The target is endoribonuclease YbeY from Chloroflexota.

Target sequence: MTPIYVGAWRVDPVVRDGVARPLPISVRSLGRSIASALDAAGAQKPASVGLILSGDRELATLNEAHLGQRGPTDVLSFPLLPAESFPPHTADADRGPEPVAGAAAGFTGPPGRRIHLGDIVVSVDRAIAQARAGRGGQTGDARWSPADELRLLVTHGALHLCGWDHADAAEEREMRALERRLLAGS

Starting binder: MSELEPYLEEYKKIEKYLPKFDDPEARKKLEKLIEKYVKKVAKDLDLSLPLAWSIVISTLFQMISEAARR

Backbone model:
């Protein structure tokens, strides 16, 4: 598929063969959601992100291949940069990122000027099922559609590429608050 | 049983070589193992090489981080 350019960001979409059509939301719209998350996280630019729209079976397979975790999941992120390459997630986040020196050295991604931050893999069928099962109403004011769920999942995945983690309850709260703010501005 | 246990074993092979990273010959062997594994992941899961690369490298990052905590 054609790359999606949003400012300094390039999103490289792939829709896997088993994904039901039509998609609940365009890949271009998902690309804009990813770009908004990258901006908020202060990622270095210009940069690229892979976006892979897939299904539950493949995500379960990938999740298990990634350190032996089992069971289906709705979104996976495969970051190529360590968390230290991004601004802190706190009040200092507006300082801007430092250049990623030597990020392409060693085992890094493909050569080139544009830094590849990593890839996000999302289960479209899981997103549809979760929206239908009543995940909607997280804001309390609006019906939650499969499109809303997909925007949430790719936003979540993009923040993970930028070093956000939710193993710490405080960081989890901040991450969820940022996700809500980003989705509301879309 | 997971049909992906061979992939987990491949990551364990890579982890075995991590302490030898300073040795130029061990590093060359490690790079070849990673390249071979990336091609295997790409073929087995019908993925592009860039995506397979991201999967393998991000997994290696997590293994290195986990080992450093031990």
């Amino acid at each position: 598929m054609t790359p999606i350019y949003v400012g300094a960001w390039r999103v490289d979409p792939v829709v896997r063969d088993g994904v039901a059509r039509p998609l609940p939301i365009s890949v271009r719209s998902l690309g804009r959601s990813i770009a908004s998350a990258l901006d908020a996280a202060g990622a270095q630019k210009p940069a690229s992100v892979g976006l892979i729209l897939s299904g539950d079976r493949e995500l379960a397979t990938l999740n298990e291949a990634h350190l032996g975790q089992r069971g289906p999941t709705d979104v996976l992120s495969f970051p190529l940069l360590p968390a230290e390459s991004f601004p802190p997630h706190t009040a200092d986040a507006d300082r801007g990122p430092e250049p990623v020196a030597g990020a392409a050295a060693g085992f890094t991604g493909p050569p080139g000027r544009r830094i590849h931050l990593g890839d996000i893999v999302v289960s479209v069928d899981r997103a549809i099922a979760q929206a239908r099962a009543g995940r909607g109403g997280q804001t309390g004011d609006a019906r939650w559609s499969p499109a809303d769920e997909l925007r949430l999942l790719v936003t979540h995945g993009a923040l993970h590429l930028c070093g956000w983690d939710h193993a710490d309850a405080a960081e989890e709260r901040e991450m969820r608050a940022l996700e809500r703010r980003l989705l509301a501005g879309s | 049983m997971s049909e992906l246990e061979p992939y987990l074993e491949e990551y364990k092979k890579i982890e075995k070589y991590l302490p030898k990273f300073d040795d130029p010959e061990a590093r060359k062997k490690l790079e070849k193992l990673i390249e071979k594994y990336v091609k295997k992941v790409a073929k087995d899961l019908d993925l592009s090489l860039p995506l397979a690369w991201s999967i393998v490298i991000s997994t290696l990052f997590q293994m290195i981080s986990e080992a450093a905590r031990r």

Every structure and outcome here is a computational prediction, and no binding has been measured.

Leu4Glu + Thr59Leu is expected to reduce affinity relative to the starting design, which serves as the reference. The variant adds a charge to the binder's N-terminal loop and removes a hydroxyl from its third helix. Neither design docks convincingly, so contacts cannot explain the difference.

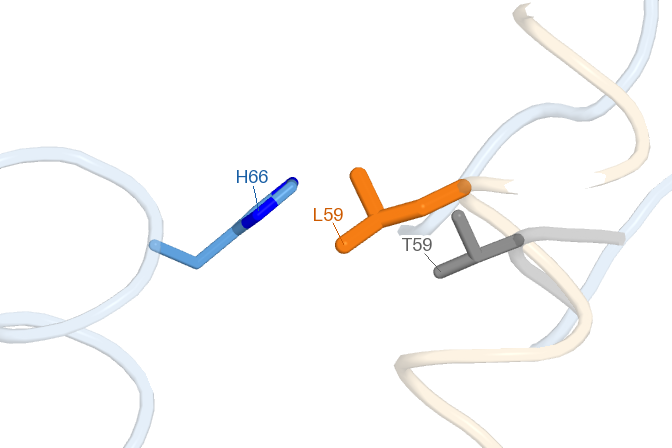
Thr59Leu near target His66, with the old binder laid onto the new pose; the old side chain is gray, the new one orange and target residues blue. Here and below, any dashes link polar atoms that lie close in one sampled model; only those that persist from model to model count as bonds in the text.

Ser58Met is predicted to bind more weakly than the reference. A long, nonpolar side chain replaces a small, polar one in the third helix, but the binder's placement remains too uncertain to interpret.

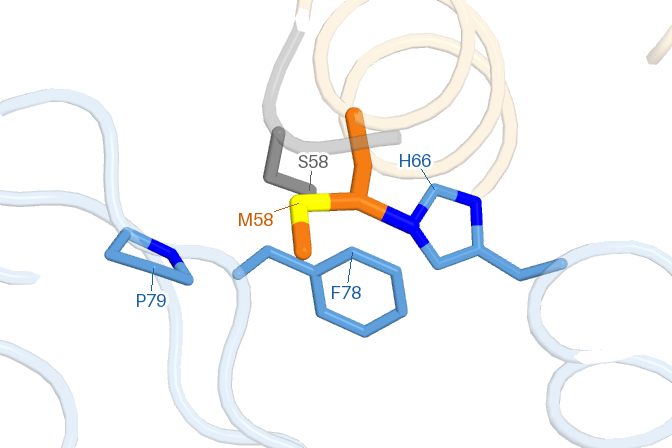
Ser58Met with target His66, Phe78 and Pro79.

Leu51Ile + Gln62Asp is expected to hurt. Both mutations lie in the third helix and introduce residues that generally favor helices less. That may contribute, though there is still no reliable complex to inspect.

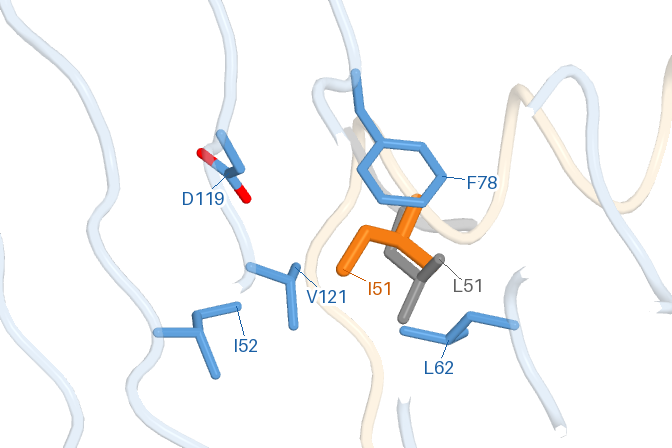
Leu51Ile with target Ile52, Phe78, Asp119 and Val121, the old binder laid onto the new pose.

Pro50Gln + Phe61Gln is predicted to bind far more tightly and becomes the reference. The binder now has a defined pose, with Gln50 of the third helix lying against target His116 and Gln61 hydrogen bonding to the backbone of target Leu80. Phenylalanine's side chain cannot make that bond, and removing proline may let the helix adjust. The mutations arrive together, so neither can take the credit alone.

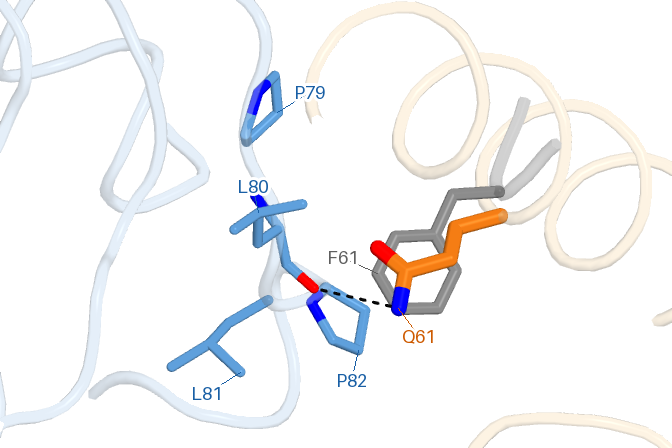
Phe61Gln with target Pro79, Leu80, Leu81 and Pro82.

Glu5Ser is expected to enhance affinity, and it is carried forward. In the N-terminal loop, Glu5 has no consistent partner, whereas Ser5 grazes target Glu64 and Leu67. The binder shifts, bringing its Tyr7 against target Glu64 and Ala65 and its Leu8 against target Leu67. Removing a negative charge near Glu64 plausibly lets the loop approach.

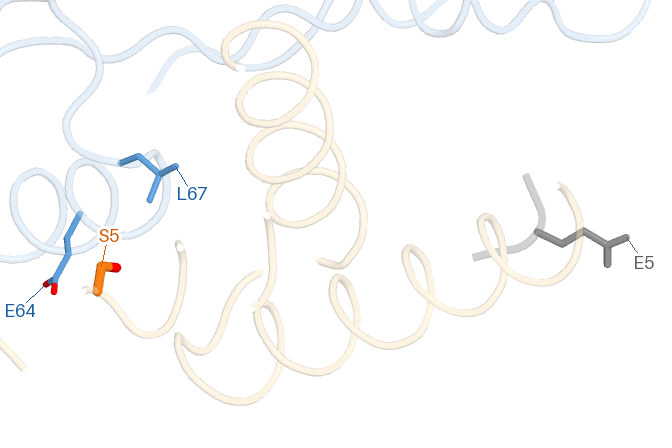
Glu5Ser with target Glu64 and Leu67, the old binder laid onto the new pose.

Leu18Arg + Ile57Val is inferior to the reference by the score. In the first helix, Arg18 loses leucine's light touch on target Ala103, while in the third, the smaller Val57 still meets target Leu80. The pose moves and binder Gln50 gains a hydrogen bond to target Asp119, but binder Tyr7 leaves target Glu64, and binder Tyr11 loses its backbone hydrogen bond to target Ala65 and its contact with Leu67. Those losses may outweigh the gain.

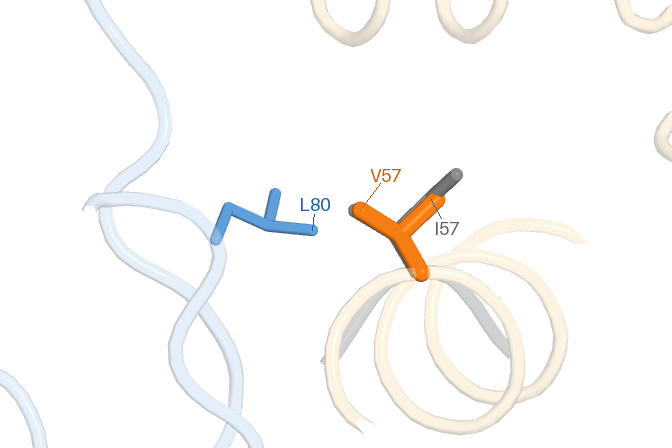
Ile57Val with target Leu80.

For Gln50Arg + Gln62Lys, the prediction is weaker binding. Arg50 keeps the contact with target His116, adds a hydrogen bond to it and forms a salt bridge with target Asp12, but it also approaches the like-charged target Arg10. Lys62 brushes target Leu67, where glutamine had no regular partner. The binder shifts, and its Tyr7 and Leu8 lose their packing on target Glu64, Ala65 and Leu67.

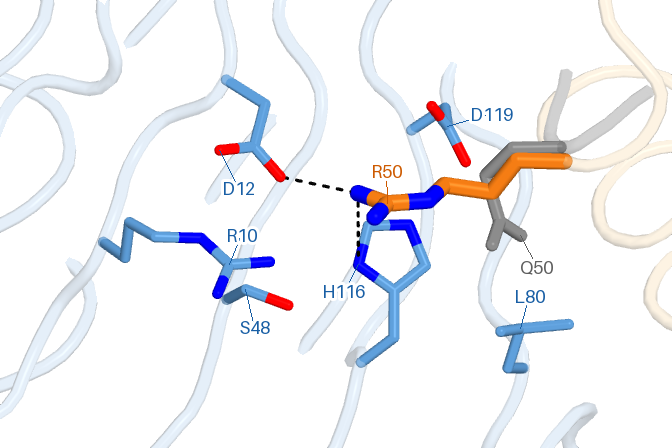
Gln50Arg with target Arg10, Asp12, His116 and Asp119.

Gln50Arg alone is also expected to reduce affinity. Arginine rests on target His116, as glutamine does, and again pairs with target Asp12 while sitting close to target Arg10. This isolates arginine as unfavorable here, perhaps because repulsion and the cost of stripping water from a charge exceed what the salt bridge returns.

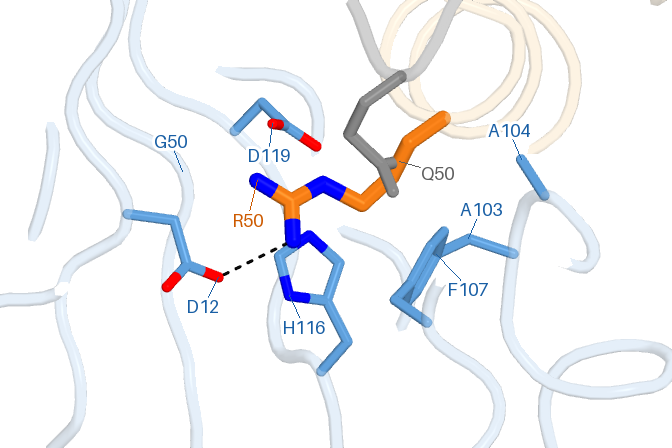
Gln50Arg with target Asp12, His116 and Asp119.

Tyr7Phe + Asp46Tyr is expected to hurt. Phe7 loses the tyrosine's packing on target Glu64 and Ala65, and as the pose changes, binder Leu8 and Tyr11 lose their contacts with target Ala65 and Leu67. Loop position 46 keeps its hydrogen bond to target Arg16, which uses the binder's backbone and so can survive a side-chain swap. The released N-terminal segment is a likely cost, though either mutation could cause it.

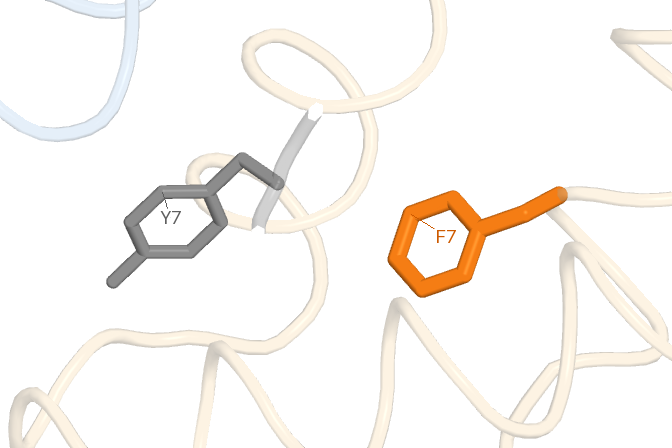
Tyr7Phe, with the old binder laid onto the new pose and no target residue near enough to be drawn.

With Gln50Leu, the binder is predicted to bind much more weakly. Leucine still lies against target His116, yet binder Tyr7, Leu8 and Tyr11 lose contacts with target Glu64, Leu67 and Ala65, respectively. The local packing does not explain so large a drop. Together with the arginine result, it suggests that this position suits a polar but uncharged side chain.

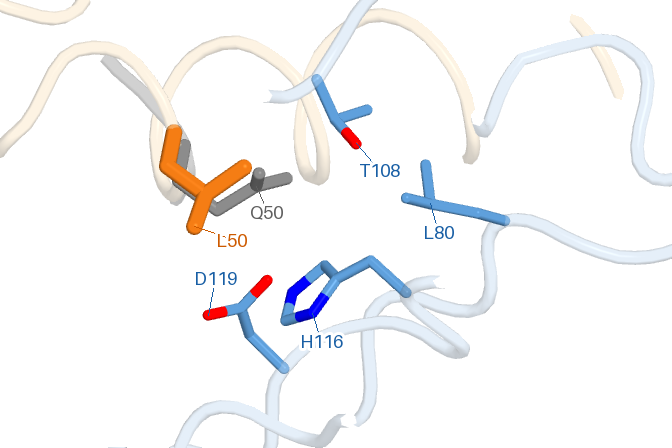
Gln50Leu with target Leu80, Thr108, His116 and Asp119.

Leu18Ile + Ser54Val is expected to reduce affinity sharply. Ser54, in the third helix, sits against target Leu80 and Asp119 and hydrogen bonds to the aspartate. Val54 meets target Phe78 and Asp119 but cannot make that bond, which probably leaves a carboxylate against a nonpolar group. Ile18 also loses the faint contact with target Ala103, and the shifted pose pulls binder Tyr7 and Leu8 away, so the cause may be shared.

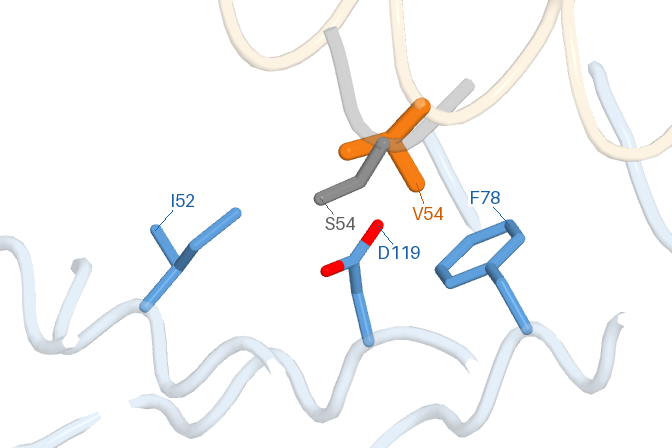
Ser54Val with target Ile52, Phe78 and Asp119, the old binder laid onto the new pose.

Thr59Val is predicted to weaken binding. Thr59 hydrogen bonds to target His66 and packs against both His66 and Leu67, while valine keeps only the His66 packing. Binder Phe21 gains a contact with target Phe107, but binder Tyr7, Leu8 and Tyr11 each lose one. Since valine has nearly threonine's shape, the missing hydroxyl is the likely cause.

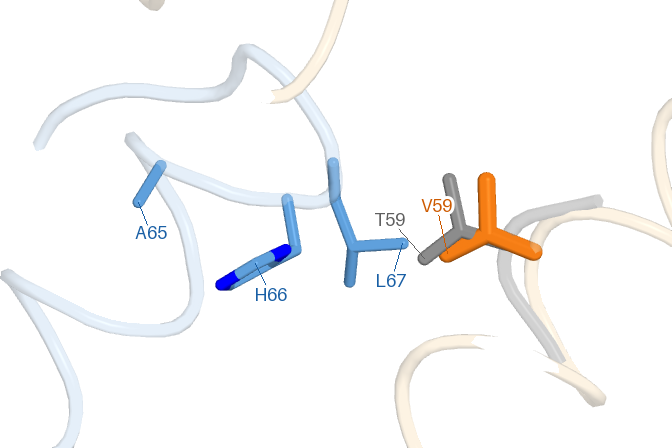
Thr59Val with target Ala65, His66 and Leu67.

Leu45Glu + Gln62Arg is expected to help and becomes the reference. In the second helix, Leu45 rests on target Thr61, whereas Glu45 lies against target His66 and hydrogen bonds to it. Arg62, replacing a glutamine with no lasting contact, bonds to the His66 backbone and lays its long side chain on target Leu67.

The binder's N-terminal loop changes partners too. Its Ser5 hydrogen bonds to the backbone of target Ala65, Pro6 packs on that alanine, and Tyr7 moves from target Glu64 and Ala65 to His66, while Leu8 leaves target Leu67. Surrounding His66 with complementary groups probably accounts for the gain, though the share of each mutation is unknown.

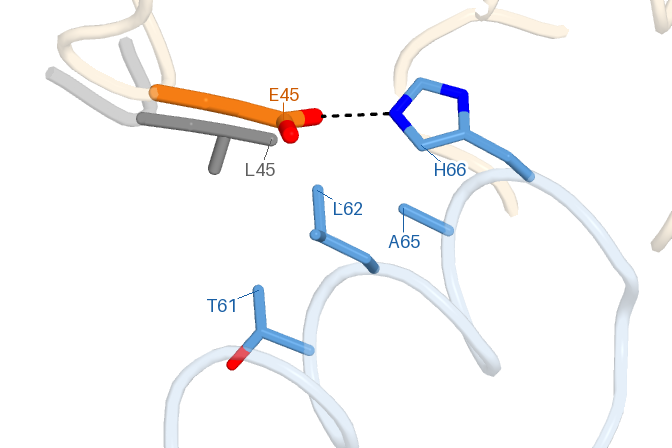
Leu45Glu with target Thr61, Leu62, Ala65 and His66.

Val41Ala is expected to hurt badly. Val41, in the second helix, presses on target His66, and alanine makes no sustained contact. The binder moves, and its Ser5, Pro6 and Tyr7 lose their hold on target Ala65 and His66. New hydrogen bonds from binder Gln50 to target His116 and Asp119, and from binder Arg62 to His66, do not compensate. Valine's bulk appears to support the whole arrangement around the histidine.

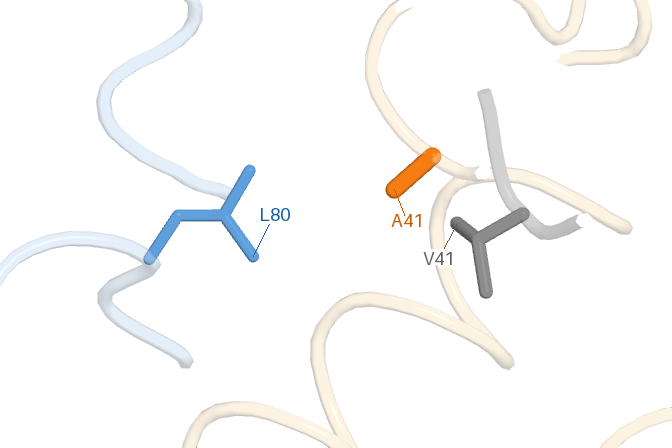
Val41Ala with target Leu80, the old binder laid onto the new pose.

Met1Asp + Ser58Thr is inferior by the score. Asp1 gives up the N-terminal methionine's glancing contacts with target Ala65 and His66. Thr58 keeps serine's packing on target Phe78 and Pro79 and adds a hydrogen bond to the Pro79 backbone, but binder Arg62 loses its bond to the backbone of target His66. The trade seems unfavorable, although neither mutation is tested alone.

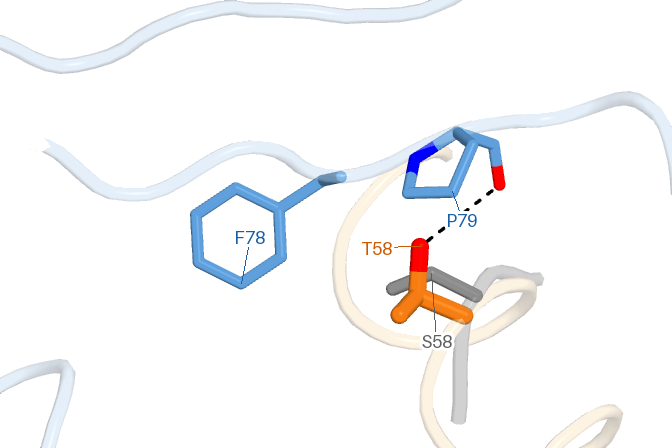
Ser58Thr with target Phe78 and Pro79.

Thr59Val + Leu60Ala is predicted to bind far more weakly, and the complex can no longer be placed with confidence. In the reference, Thr59 now only skims target His66, and Leu60 has no persistent target contact, so direct contacts explain little. Valine is already unfavorable in the earlier background, and shortening Leu60 may additionally loosen the binder's own fold.

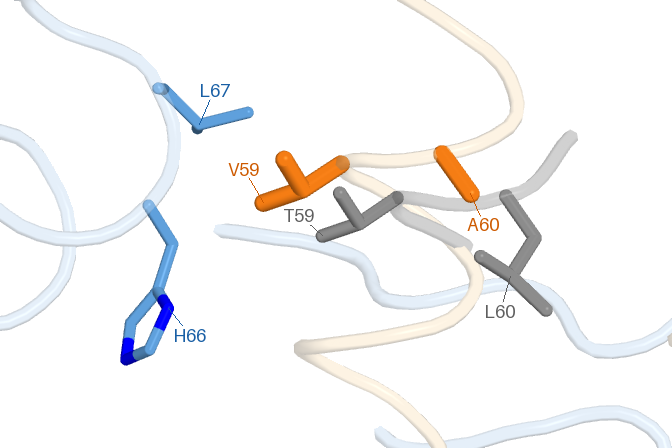
Thr59Val + Leu60Ala with target His66 and Leu67, the variant laid onto the earlier design's pose.

The best design overall carries Glu5Ser + Leu45Glu + Pro50Gln + Phe61Gln + Gln62Arg. It is predicted to bind far more tightly than the starting design, with a confidently modelled interface.

Final binder: MSELSPYLEEYKKIEKYLPKFDDPEARKKLEKLIEKYVKKVAKDEDLSLQLAWSIVISTLQRMISEAARR

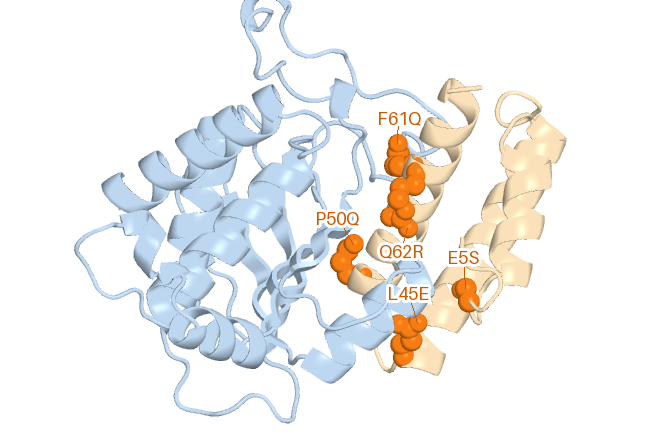
The whole final complex, with the target pale blue, the binder pale orange and the side chains that differ from the start as orange spheres.

The predictions favor a binder that lays its third helix across the target's strands and neighboring loops. Nonpolar side chains supply much of that surface: binder Leu51 meets target Ile52 and Val121, Ile55 meets target His66 and Phe78, and Trp53 and Ile57 meet target Leu80 and Phe107. Binder Phe21, Glu31 and Ile34 also surround Phe107. These preferences rest mainly on the modelled contacts.

Among the nonpolar residues, the predictions favor uncharged polar ones: Gln50 beside target His116, Ser54 bonding to target Asp119, Ser58 against target Phe78 and Pro79, Thr59 near target His66, and Gln61 against target Pro82. Around target Ala65, His66 and Leu67, they favor valine's bulk at binder position 41, the hydrogen-bonding pair Glu45 and Arg62, and a small Ser5 that lets Pro6 and Tyr7 settle.

They disfavor arginine or leucine at binder position 50, methionine at 58, valine at 59 and alanine at 41, and probably valine at 54. An extra salt bridge or hydrogen bond is not enough to improve predicted affinity when it brings like charges together or loosens the binder's hold around target His66.